User: Here is the target, an HMA domain-containing protein from unclassified Elusimicrobiota: MRITLKIKGMRCLGCKAGVENAIKLLDGVVSAEADLGTAGLKTEFDERKTSVEKIKQAVAEAGFKVE

And here is the starting minibinder: MSRREMEEVVMEAMEDALEEAETYAEYAELAFDYLMRRMRRLGASERERRDFERIFAEFMNKAAAFVLRAFKAGEAKRKRRELREVLMR

Predicted complex (target, then binder):
Amino acid sequence: MRITLKIKGMRCLGCKAGVENAIKLLDGVVSAEADLGTAGLKTEFDERKTSVEKIKQAVAEAGFKVE
Amino acid sequence: MSRREMEEVVMEAMEDALEEAETYAEYAELAFDYLMRRMRRLGASERERRDFERIFAEFMNKAAAFVLRAFKAGEAKRKRRELREVLMR
């Protein structure tokens, strides 16, 4: 499954790394690419192993807000 | 400035941020802010600034999993020395 999420508070190069890696630590995430310009996070994942809800939770735990 | 000198500046900014921040997001913002302040004090050229930012991105990516785990465990402030070890591997 592929989705794009909008992330508030992602304002610097380190924030991009954090959001991408927070998601990549989840089992079943194939890719994660954050874009500082759009505040968008594109991710591909295996629905059998994880979910949109778990992805949003990982981002929130890192201190970022999903819209 | 040599690559190694720039790496030390970046590591110090990250270490200081890790000690102060309560979340990864705050840590990431503080680390970049501290780096920017140090670059201004050093009078970094535009070329040097690009090199600093490239090193910062590399180090933030290299340490991201470690730091994210440290915040999740509530141990981030105690991991300053270990962060440097991760970056120097």

Where do they meet?

Model: Binder helices 2 and 3 cover a helical patch of the target and adjoining loops. On helix 2, Y24 and A25 lie against target A62 and F64, A28 against target G14 and C15, and F32 against target C12, while E29 forms a salt bridge with target R11. On helix 3, F56 and M60 meet target G14, and A64 and L68 meet target N21. All structures here are computed, and every effect on binding is a model's judgment of the interface rather than a measurement.

User: What does E46→R do in the binder?

Model: The prediction is essentially unchanged. Neither side chain keeps contact with the target, which may be why reversing the charge matters so little. The starting design stays.

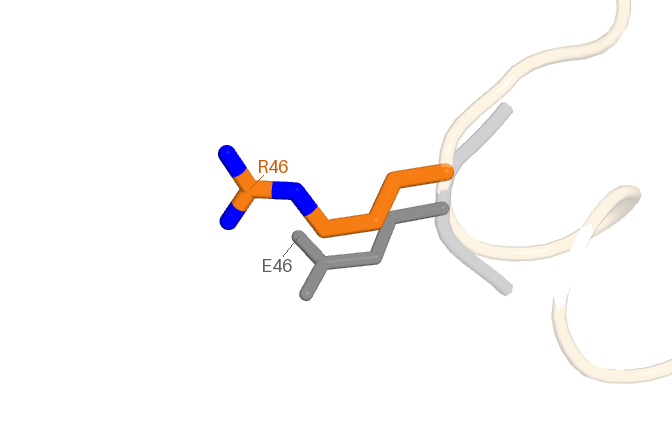
E46→R, with no target residue near enough to draw; close-ups show old side chains in gray, new ones in orange and target residues in blue. Each close-up shows one of several predicted models, with close polar atoms joined by dashes; a bond that most other predictions lack is treated as absent in the text.

User: And F56→M/L68→F?

Model: That is a large predicted loss. M56 gives up the ring's packing on target L13 and G14. F68 keeps target L25 but trades target N21 and A22 for A62. Either swap could be responsible.

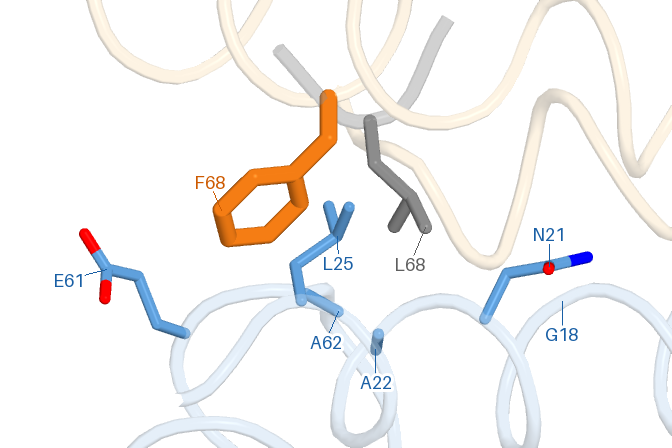
L68→F beside target N21, A22, L25 and A62.

User: What about Y27→F?

Model: It is predicted to be tolerated, without a gain, so it is not kept. Position 27 has no steady target contact with or without its hydroxyl, though Y24 now reaches target G14 and R69 packs on target L25.

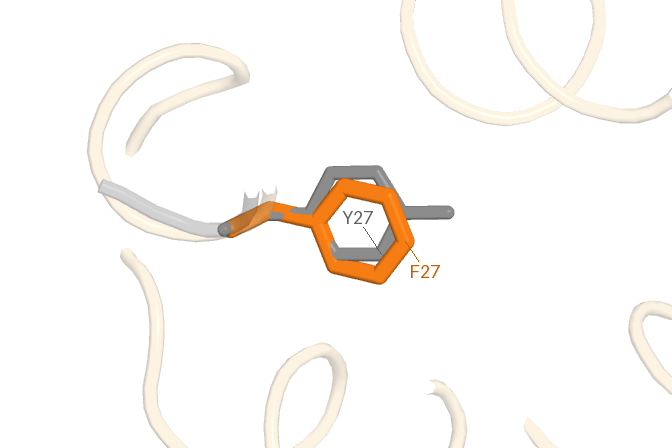
Y27→F, with no target residue in range.

User: How does E53→Y/A64→E/L68→H/R69→K fare?

Model: This mutant is far less likely to bind, by the model, which finds no reliable placement for it. E53 and R69 only graze the target beforehand, whereas A64 and L68 sit against it. Making those two polar may be the cost, but no swap is isolated.

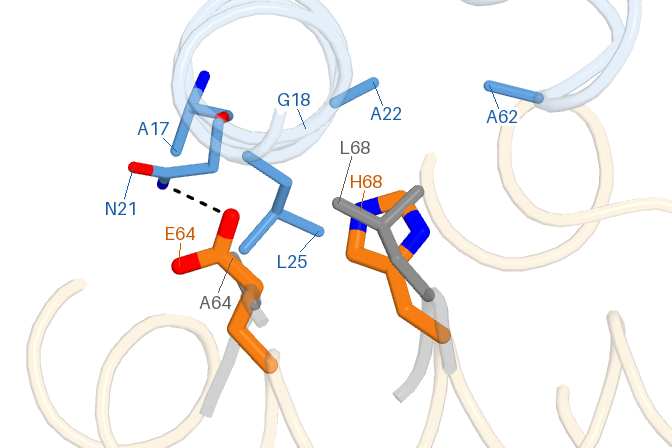
L68→H and A64→E near target N21, A22 and L25.

User: And L68→E alone?

Model: It is expected to hurt badly. Leucine spans target N21, A22 and L25, while glutamate retains only A22. A carboxylate is probably a poor partner for this largely nonpolar patch.

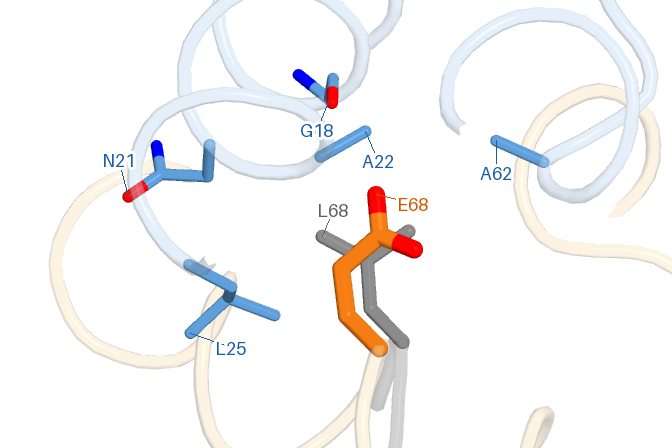
L68→E facing target N21, A22 and L25.

User: What happens with Y24→H/L68→W?

Model: The predicted effect is negative. H24 loses tyrosine's contact with target F64 and the backbone hydrogen bond to target A62. W68 leaves target N21 and A22, lying on L25, E61 and A62 instead. New contacts elsewhere, with target L13 and C15, apparently do not compensate.

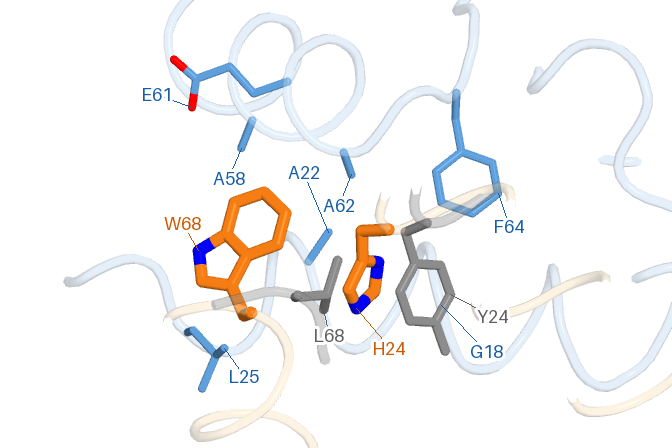
L68→W and Y24→H among target G18, L25, E61, A62 and F64.

User: And A25→F/A64→L?

Model: The pair is predicted to be very damaging, leaving no dependable pose. Both alanines sit close to the target, with A25 hydrogen-bonded backbone to backbone with target A62. Larger side chains may hold the surfaces apart.

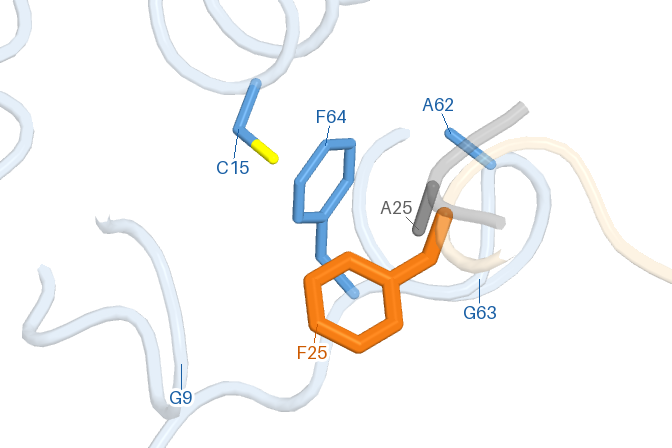
A25→F beside target A62, G63 and F64.

User: What does A57→K do?

Model: It brings a predicted gain and becomes the best design so far. Lysine reaches target L13, which alanine does not, plausibly using its hydrocarbon stem. F32 and E53 also settle on that leucine, and E29 on target C15, while A28, M60 and L68 each give up some packing. The benefit may come from this wider adjustment.

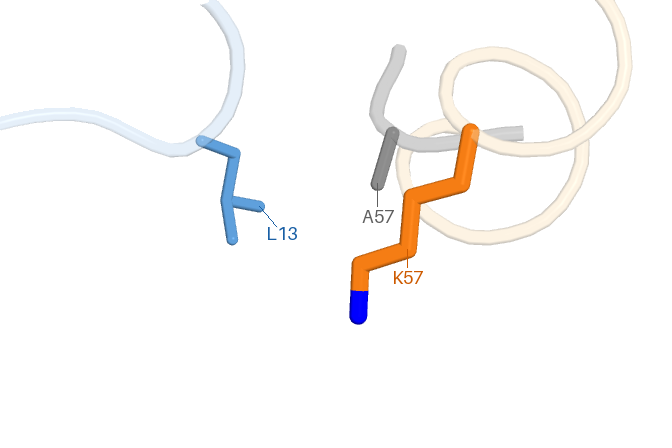
A57→K next to target L13.

User: With K57 in place, what about A28→G/F32→N?

Model: The model makes this mutant less likely to bind. Position 28 only brushes the target either way, but N32 loses target L13, keeping C12, and Y24 slips off target F64. Losing the ring may matter, and glycine may also loosen the helix.

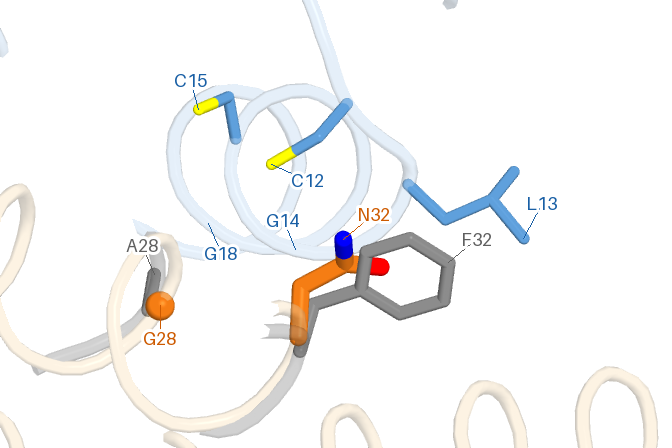
F32→N and A28→G by target C12, L13, G14 and C15.

User: And A28→Y/F56→Y?

Model: The predicted loss is large, and the binder has no convincing placement. Both original residues lie by target G14, where the backbone is exposed. A new ring or an added hydroxyl might not fit there.

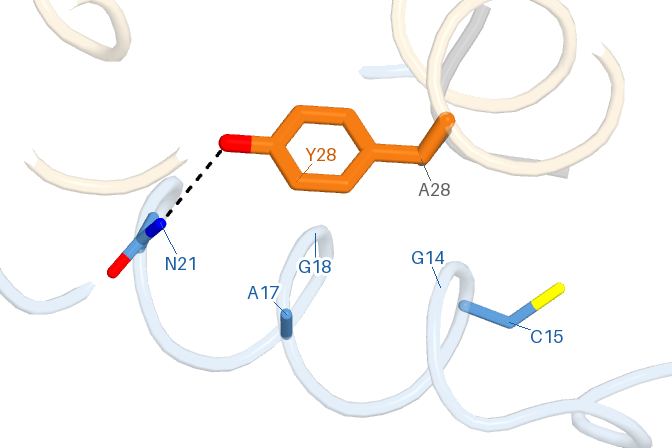
A28→Y near target G14, C15 and G18.

User: What about F32→L by itself?

Model: It is expected to hurt. Phenylalanine packs on target C12 and L13, which leucine only skims. Other contacts rearrange, including the loss of N61's hydrogen bond to target N21. Being hydrophobic seems insufficient here without a broad ring.

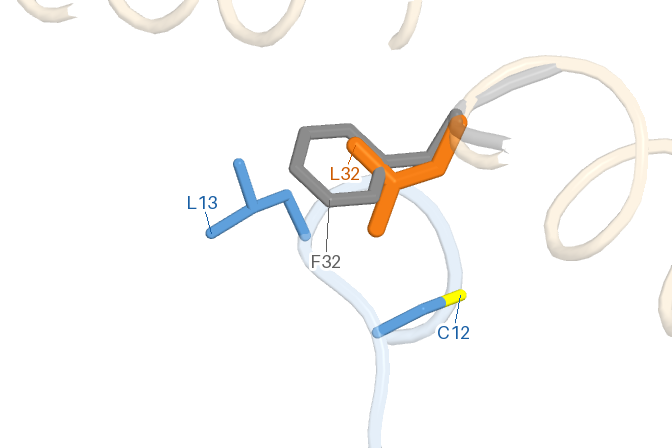
F32→L with target C12 and L13, the old binder overlaid on the new pose.

User: How about F32→W/Y34→F/E46→R/R69→A?

Model: The predicted effect is positive, and all four carry into the best design so far. W32 covers target C12 and L13 just as phenylalanine does, and the other positions have no steady target contact before or after. The contacts do not explain the gain or single out a swap.

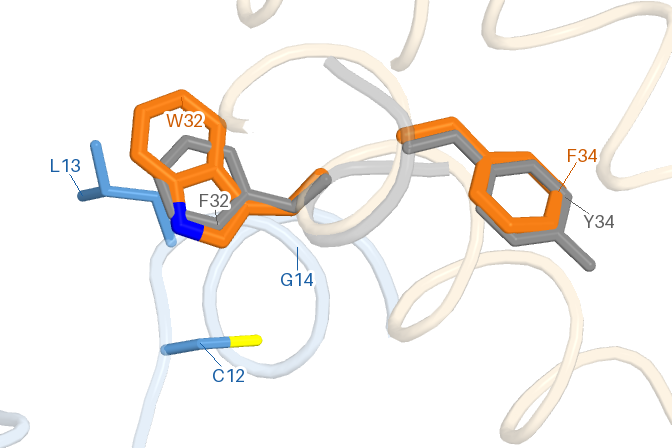
F32→W and Y34→F, with target C12, L13 and G14.

User: From there, Y24→I/A25→G/W32→Q/F56→Y?

Model: This is predicted to be highly damaging, with no trustworthy pose. It alters the residues holding target A62 to F64 along with those covering target C12 to G14. Removing aromatic rings at both ends may be too much, though the blame cannot be divided.

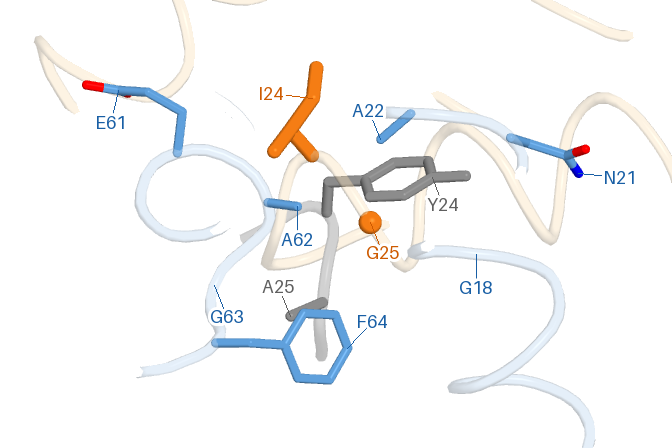
Y24→I and A25→G around target G18, A62, G63 and F64.

User: And A25→I/E29→Y?

Model: The model predicts a large loss. I25 keeps alanine's contacts, but neighboring Y24 loses its backbone hydrogen bond to target A62. Y29 only grazes target C12 and C15, whereas glutamate packs on C15. Added bulk at either position could disturb how helix 2 sits.

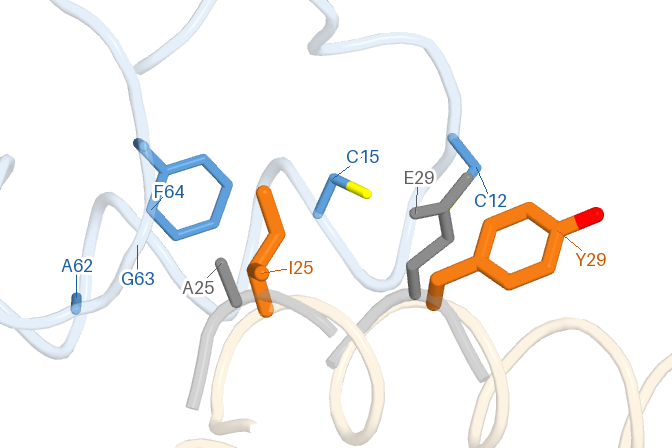
A25→I and E29→Y beside target C12, C15, A62 and F64.

User: What does Y27→F/V67→A do?

Model: It is predicted to be advantageous and becomes the best design so far. Neither position holds a steady target contact before or after, but L68 gains packing on target A62. Since Y27→F alone is neutral in the starting design, V67→A or the combination may act indirectly, perhaps by adjusting how the helices pack.

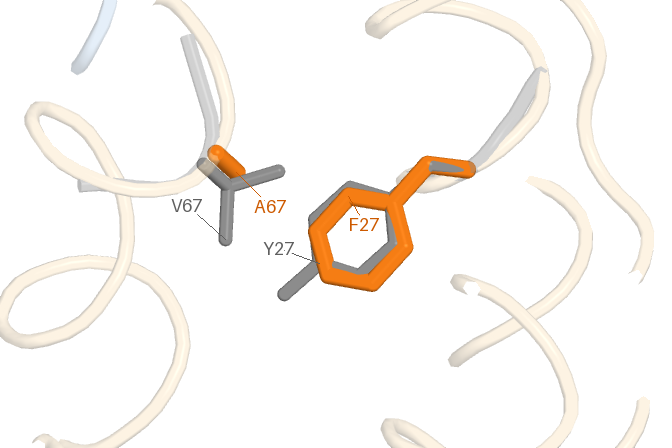
Y27→F and V67→A, with no target residue close enough to show.

User: And A25→P/E53→D/M60→K/A65→S?

Model: This mutant is much less likely to bind, by the model, and cannot be placed with confidence. Proline lacks the backbone NH that could bond to target A62. The other swaps shorten the side chain on target L13, put a charge by target A17 and add a hydroxyl by target L25. Any could contribute.

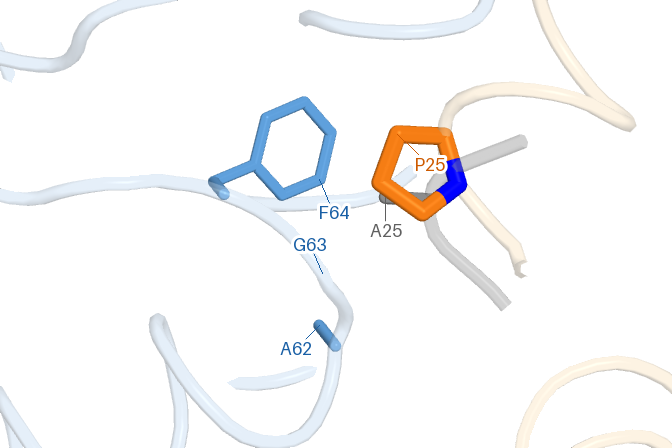
A25→P next to target A62, G63 and F64.

User: What about W32→F?

Model: The predicted effect is about neutral, so W32 stays. Both rings pack on target C12, L13 and G14, which suggests that tryptophan's extra size is not the source of the earlier four-swap gain.

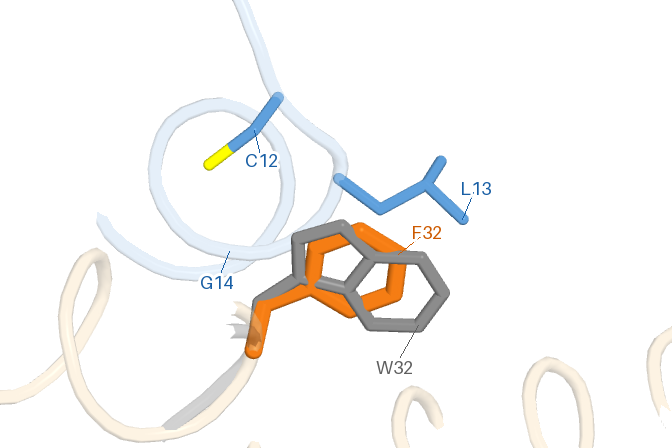
W32→F against target C12, L13 and G14.

User: Which design comes out best?

Model: The one carrying Y27→F/F32→W/Y34→F/E46→R/A57→K/V67→A/R69→A: MSRREMEEVVMEAMEDALEEAETYAEFAELAWDFLMRRMRRLGASRRERRDFERIFKEFMNKAAAFALAAFKAGEAKRKRRELREVLMR

By the model, it is far more likely to bind than the starting design, and its interface is predicted with confidence.

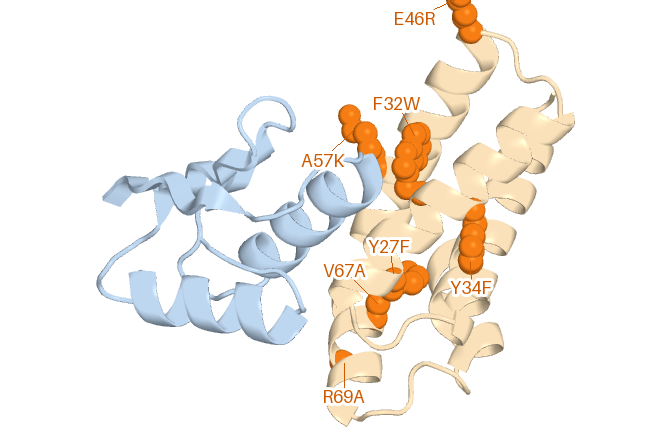
The final complex, with the target pale blue, the binder pale orange and side chains that differ from the start as orange spheres.

User: So what does this target want from a binder?

Model: On binder helix 2, the predictions favor an aromatic ring at 32, either F or W, over target C12 to G14. They also favor keeping Y24 against target G18, A62 and F64, and a small A25 whose backbone bonds to target A62, though neither is swapped alone. E29 rests on target C15.

On helix 3, they favor leucine at 68, by target A22 and A62. The best design also has E53 on target L13, F56 on target G14, M60 on target A17, N61 and A64 at target N21, and A65 on target L25. Lysine at 57 is expected to help, although it is not among the final steady contacts, and swaps away from the interface may help too.

The predictions argue most directly against glutamate at 68 and leucine at 32. With less certainty, because the swaps come in groups, they disfavor enlarging A25, A28 or A64, putting glycine or proline at 25, replacing F56, and placing rings at 68.